A histidine, set in a short loop between helices, marked the binding site on the target, a helix-turn-helix protein from Anaerovibrio. The binder was a nanobody, numbered here sequentially along its chain. All structures and effects on binding were predicted from modelled interfaces, and none was measured.

Target sequence: MSVFSSLIKECRLNQKLSIRSAATLIGISYTYLNNLEKGLDKSTGTINKPTPETLKLISSAYHLEYSYLLELWGYLAKSDLEVSPKVQELLTTCKGFTDKDIDLVIEFAKYLLWKNSKET

Starting nanobody: QVQLVESGGGLVQAGGSLRLSCAASGRTIRGYRVGWFRQAQGKEREFVATINWSGRRIYYTNSVKGRFTISRDDATNTVYLQMNSLKPEDTAIYYCAAGGGTYYSSYYKEEEYNYWGQGTQVTVSS

Predicted structure:
Amino acid sequence: MSVFSSLIKECRLNQKLSIRSAATLIGISYTYLNNLEKGLDKSTGTINKPTPETLKLISSAYHLEYSYLLELWGYLAKSDLEVSPKVQELLTTCKGFTDKDIDLVIEFAKYLLWKNSKET
Amino acid sequence: QVQLVESGGGLVQAGGSLRLSCAASGRTIRGYRVGWFRQAQGKEREFVATINWSGRRIYYTNSVKGRFTISRDDATNTVYLQMNSLKPEDTAIYYCAAGGGTYYSSYYKEEEYNYWGQGTQVTVSS
């Protein structure tokens, strides 16, 4: 049984949910959730890779970090961020910033985008 | 349900150190963000520190940066807050909390955390 299948079964049982109740909570079919928990697709003998949208629904229902579920399925491959040296310098400068500080940086970036769109 | 129990609080003189522990039971903390909040007498509860599921994203409130260190050990189902160079203004009830979210979730907001411990008192005397 995969780490993912064990995790979602454990989350369901800890919330004392039947598979049908958990499927309703998540917003997917009973059959699909059952297959995810068992780690099987009878036609292939393997589980179909859940979409990022499905993983987001599961993360919300079970209060798990979305990025953890994405990593279990390889969606968050260590990002191949192709960023300029100046963008890399920005990331280093912002190391240790709070999310509140980053919100301010984002707001200033949005202002620059608007300002630059007005240059003719 | 994840059940969280804080320990390691107590009375300490200014300049001293304490290590808080947050032990989880009922389910592993693997896949959760864990944070520490504190509430001083007569004040609103405030964010102190958080660590994401992988341990790669760690954030502190400015007043504790360089003095406090958060860490996690998923094998023992425990999160720690090492508090050094303690000051009287660090006196508070310290709570651990666990939850999930996306890249866009605000790690410093209490509503982003779904499970809470009962708290442990830290008192720093002058």

That histidine, His63, began the target's His63-Leu64-Glu65 loop, which met the nanobody's CDR1, CDR2 and CDR3 loops. Each mutant of the nanobody was compared with the parent, meaning the best design up to that point.

The first mutant was Y32Q/Y104F. Tyr32 in CDR1 had rested against target His63 and Leu64, while Tyr104 in CDR3 had no steady partner. The pair likely made the nanobody a far tighter binder, and the mutant became the parent. The pose shifted, Gln32 hydrogen-bonded to the His63 backbone, and Phe104 remained free. A slender amide may suit that backbone better than a ring, although neither replacement was tested alone.

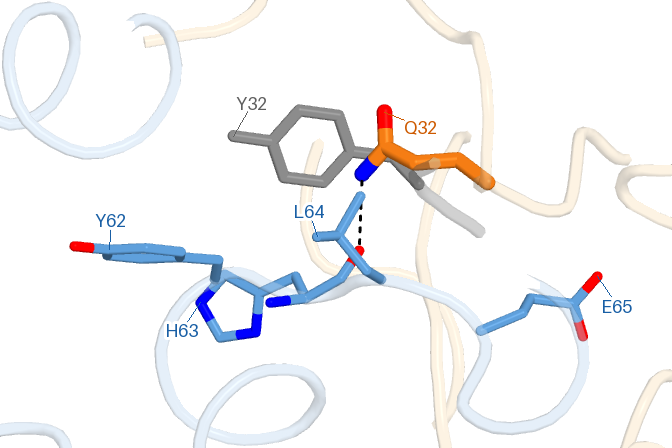
Y32Q beside target Tyr62, His63, Leu64 and Glu65, with the old side chain gray, the new one orange and target residues blue. Here and below, any dashes link polar atoms that lie close in one sampled model; a bond that most other predictions lack is treated as absent in the text.

In R56G/Y107F, Arg56 of CDR2 had lain against the like-charged target Lys78, and Tyr107 of CDR3 against Pro85. The predicted verdict was a large impairment. Gly56 made no steady contact, Phe107 touched target Pro85 and Gln88, and the nanobody's Thr28 lost its backbone hydrogen bond to target Glu10. Any relief of charge repulsion was apparently outweighed, perhaps because glycine loosened CDR2.

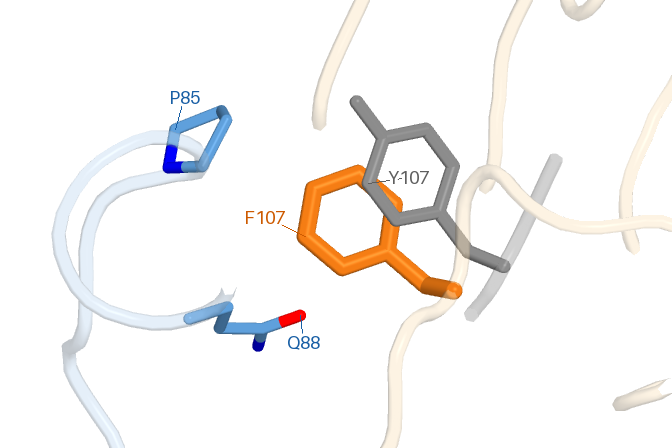
Y107F with target Pro85 and Gln88.

T102L replaced a CDR3 threonine that leaned on target Tyr66. In the model, association seemed to hold, and the parent was kept. Leu102 reached target Lys56 as well as Tyr66, but the pose shifted and contacts with target Pro85 and the Leu64 backbone disappeared. Gains and losses may have cancelled.

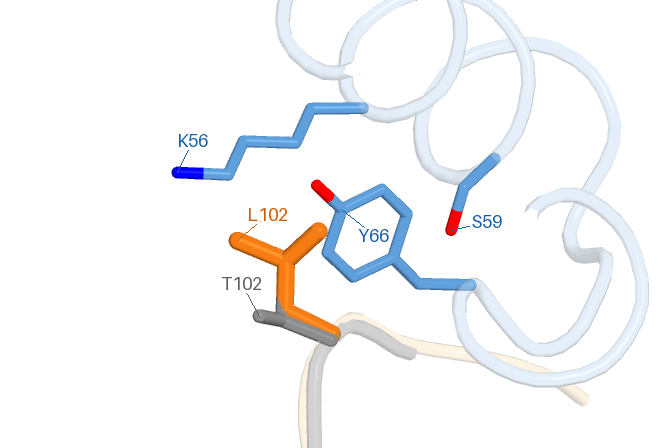
T102L with target Lys56, Ser59 and Tyr66, the old binder laid onto the new pose.

T28N/W53Q altered Thr28 of CDR1, which touched target Glu10 and bonded to it through the backbone, and Trp53 of CDR2, which covered Glu65, Ser67, Tyr68 and Glu71. Its computed effect was to reduce binding. Asn28 hydrogen-bonded to Glu10, while Gln53 kept a backbone bond to Glu65 but packed only against Tyr68. Glutamine probably could not cover the same surface as the broad indole ring, though either replacement could have been costly.

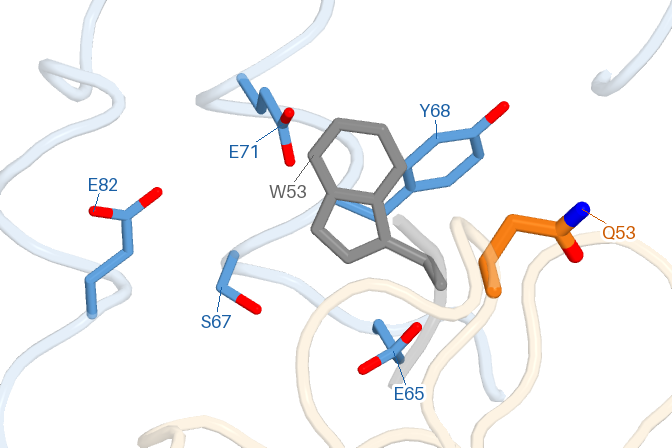
W53Q with target Glu65, Ser67, Tyr68, Glu71 and Glu82.

R56Q/G100F changed Arg56, still beside target Lys78, and Gly100 of CDR3, which grazed the His63 loop. The mutant was predicted to be a far looser binder. No reliable pose emerged, so contacts could not explain the result. A phenyl ring may simply not have fitted where glycine approached the target.

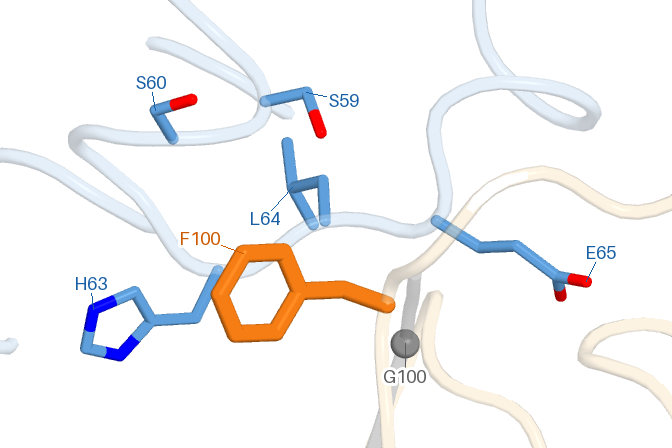
G100F with target Ser59, Ser60, His63, Leu64 and Glu65.

R33K exchanged a CDR1 arginine that lay along target Glu65 and formed a salt bridge with it. The predicted verdict was improvement, and this mutant became the parent. In a shifted pose, Lys33 still lay against Glu65, but a backbone hydrogen bond took the place of the salt bridge. The slimmer lysine may have let the main chain settle closer, which could matter more than an exposed ion pair.

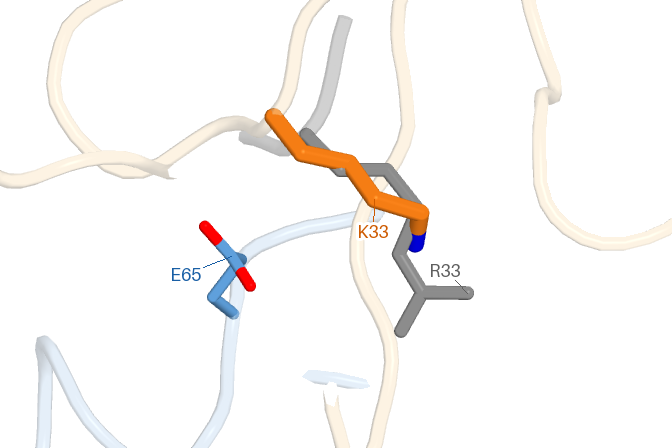
R33K with target Glu65.

T102L was then made in this parent, where Thr102 already touched both target Lys56 and Tyr66. Modelled association again seemed to hold, and threonine stayed. Leucine kept the same partners, while a shift in pose brought the nanobody's Arg57 and Ser105 onto target Pro85. The position apparently accepted either side chain.

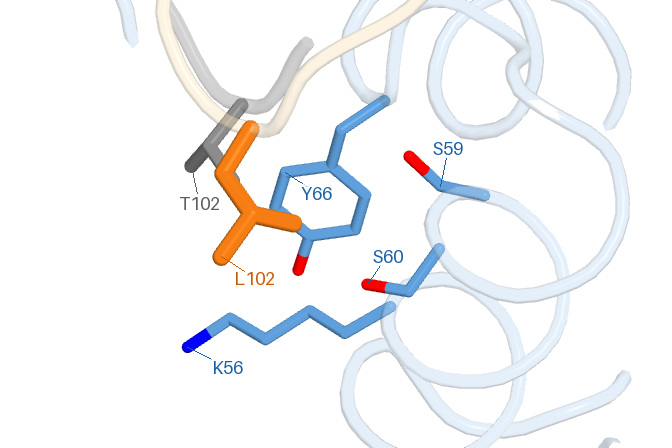
T102L with target Lys56, Ser59, Ser60 and Tyr66.

In G26A/Y115F, the backbone of Gly26 in CDR1 had bonded to target Asn14, and Tyr115 in CDR3 had rested on His63. The pair did essentially nothing to predicted binding and was not retained. Both contacts survived, as would be expected if one needed only the main chain and the other a ring without its hydroxyl.

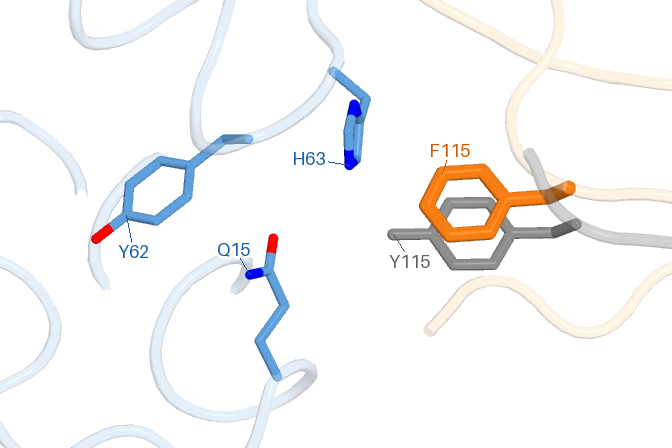
Y115F with target Gln15, Tyr62 and His63.

T28N/K33R replaced Thr28, at target Glu10, and Lys33, at target Glu65. The changes likely made the nanobody a looser binder. Asn28 scarcely reached Glu10, and Arg33 recovered the salt bridge at the expense of the backbone bond. This agreed with the earlier preference for lysine, although asparagine may have added to the loss.

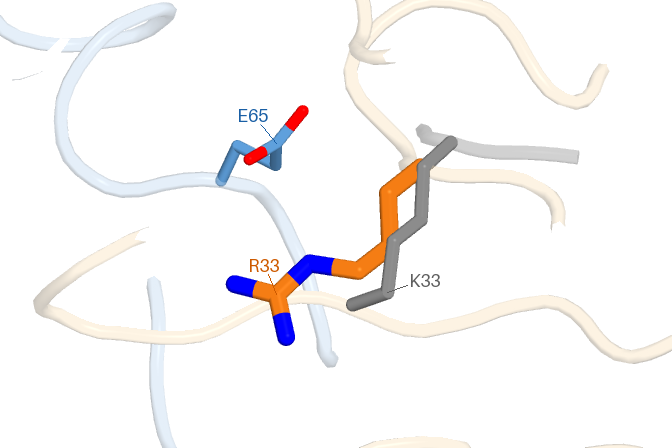
K33R with target Glu65.

G101F/Y103R altered two CDR3 residues: Gly101, hydrogen-bonded backbone to backbone with target Leu64 and Tyr66, and Tyr103, which lay on Pro85. The computed verdict was severe impairment. The pose moved, Phe101 only brushed the target loop, and Arg103 found no steady partner. A bulky ring probably held the main chains apart, and the loss of the tyrosine's packing may have compounded this.

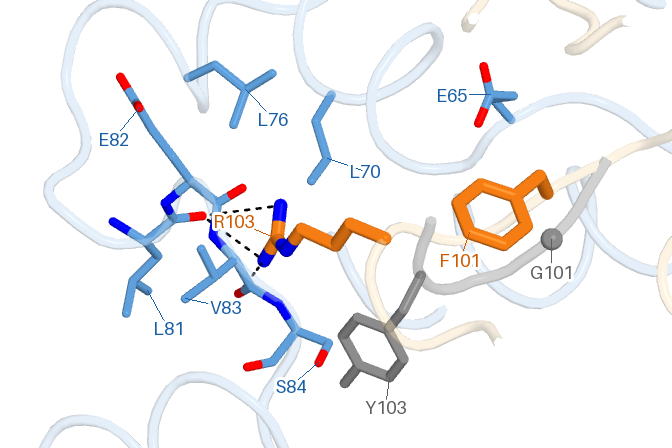
G101F/Y103R with target Glu65, Leu70, Leu76 and Leu81 to Ser84, the old binder laid onto the new pose.

T28I changed only the threonine that touched target Glu10 and bonded to it through the backbone. Association seemed to deteriorate in the model. Ile28 packed against target Glu10 and Cys11 but lacked the hydrogen bond, and the neighboring Gly26 and Arg27 lost their bonds to target Asn14 and Tyr62. Together with the asparagine mutants, this suggested that threonine's small size and hydroxyl helped seat CDR1.

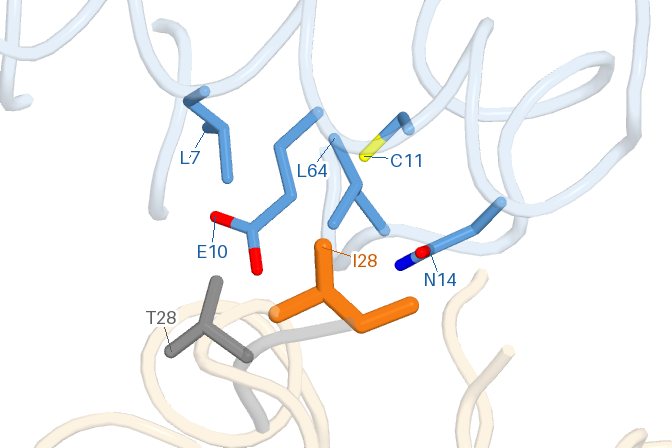
T28I with target Leu7, Glu10, Cys11, Asn14 and Leu64.

K33Y/G101A replaced Lys33, whose backbone bonded to target Glu65, and Gly101, paired with the Leu64 and Tyr66 backbones. The predicted effect was to reduce binding sharply. In the shifted pose, Tyr33 touched Glu65 without the hydrogen bond, and Ala101 remained bonded only to Tyr66. Both positions seemed short of room, but their shares of the loss could not be separated.

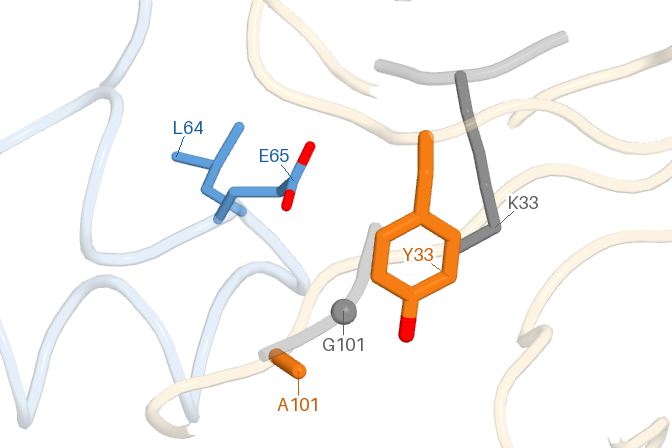
K33Y/G101A with target Leu64 and Glu65.

In Q32K/F104M, Gln32 had bonded to the backbone of target His63, and Phe104 had by now settled against Glu82. The mutant was expected to be a much looser binder. Lys32 bonded to the target's Tyr62 and His63 backbones and touched Leu64, but the nanobody's Arg27 lost its hold on Tyr62 and Cys11, and Met104 merely skimmed target Gln88. Lysine may have displaced Arg27, or the phenyl ring may have been missed.

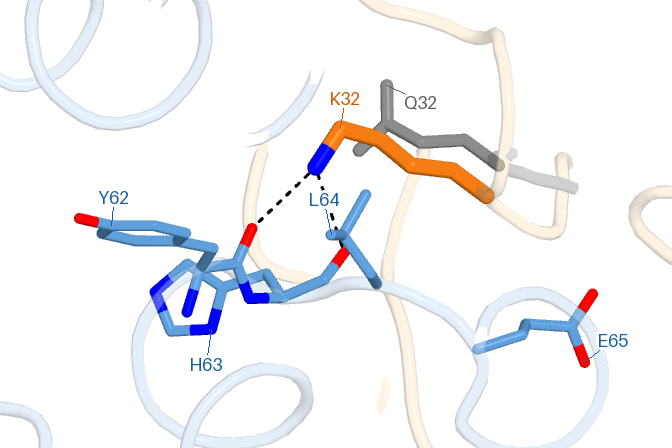
Q32K with target Tyr62, His63, Leu64 and Glu65.

G100V/Y115H changed two residues at target His63: Gly100, bonded to its backbone, and Tyr115, resting against it. The predicted verdict was a large impairment. The model gave no dependable pose from which to read a cause. As with phenylalanine, a side chain at position 100 may have crowded the loop, although both mutants carried a second replacement.

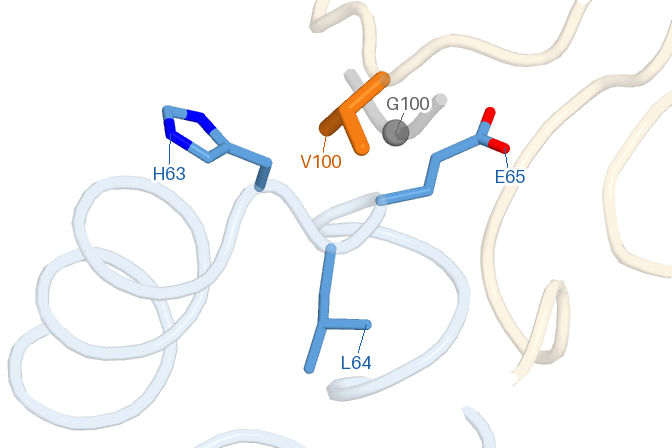
G100V with target His63, Leu64 and Glu65.

G31A/T102L replaced Gly31 of CDR1, whose backbone paired with that of target Glu65, and Thr102, which touched Lys56 and Tyr66. Predicted association seemed to improve, and both replacements were kept. Ala31 preserved the backbone bond and nestled against target Leu7, Leu64 and Tyr68, while Leu102 kept threonine's partners. Nearby, CDR1 gained hydrogen bonds to target Glu10 and lost contacts with Asn14. Because T102L alone had been neutral in this parent, the gain probably came from the alanine methyl filling a small hydrophobic hollow.

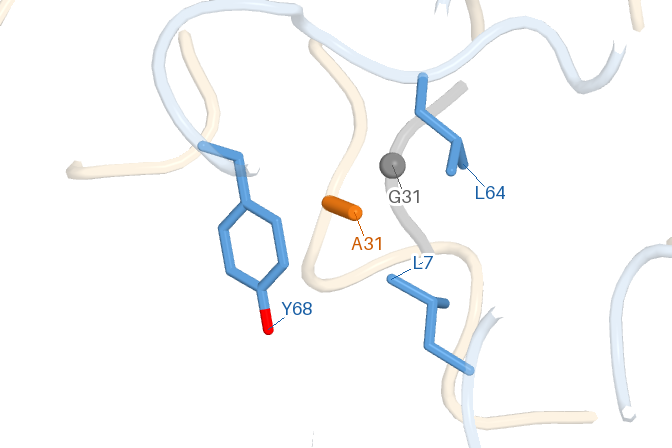
G31A with target Leu7, Leu64 and Tyr68.

This mutant, G31A/Y32Q/R33K/T102L/Y104F relative to the starting nanobody, was the best overall. It had a confidently modelled interface and was predicted to bind far better than the start.

Final nanobody: QVQLVESGGGLVQAGGSLRLSCAASGRTIRAQKVGWFRQAQGKEREFVATINWSGRRIYYTNSVKGRFTISRDDATNTVYLQMNSLKPEDTAIYYCAAGGGLYFSSYYKEEEYNYWGQGTQVTVSS

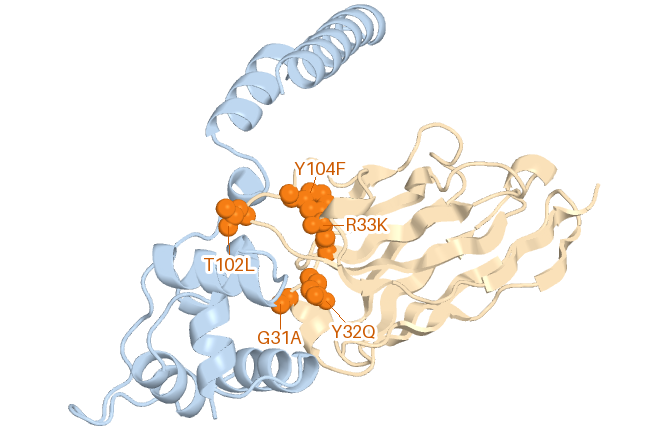
The whole final complex, with the target pale blue, the binder pale orange and side chains that differ from the start as orange spheres.

The predictions favored a binder that read the target's backbone from His63 to Tyr66 through close hydrogen bonds. On the nanobody, this meant glycine at 100 and 101, alanine at 31 for the hydrophobic hollow, a neutral amide at 32, and lysine rather than arginine at 33. Around that core, the better designs had threonine at 28 facing target Glu10, tryptophan at 53 across Glu65 to Glu71, and arginine at 56, which ended in a salt bridge with Glu71. They also had aromatic rings at 103 and 104 along target Glu82 to Pro85, and at 115 against His63. Position 102 tolerated threonine or leucine.

The changes to avoid, by these predictions, were side chains at 100 or 101, larger residues at 28, loss of the ring at 53, and a salt bridge at 33 bought at the cost of a backbone bond. Many of these preferences rested on paired replacements, and so were less certain than those at 28 and 33.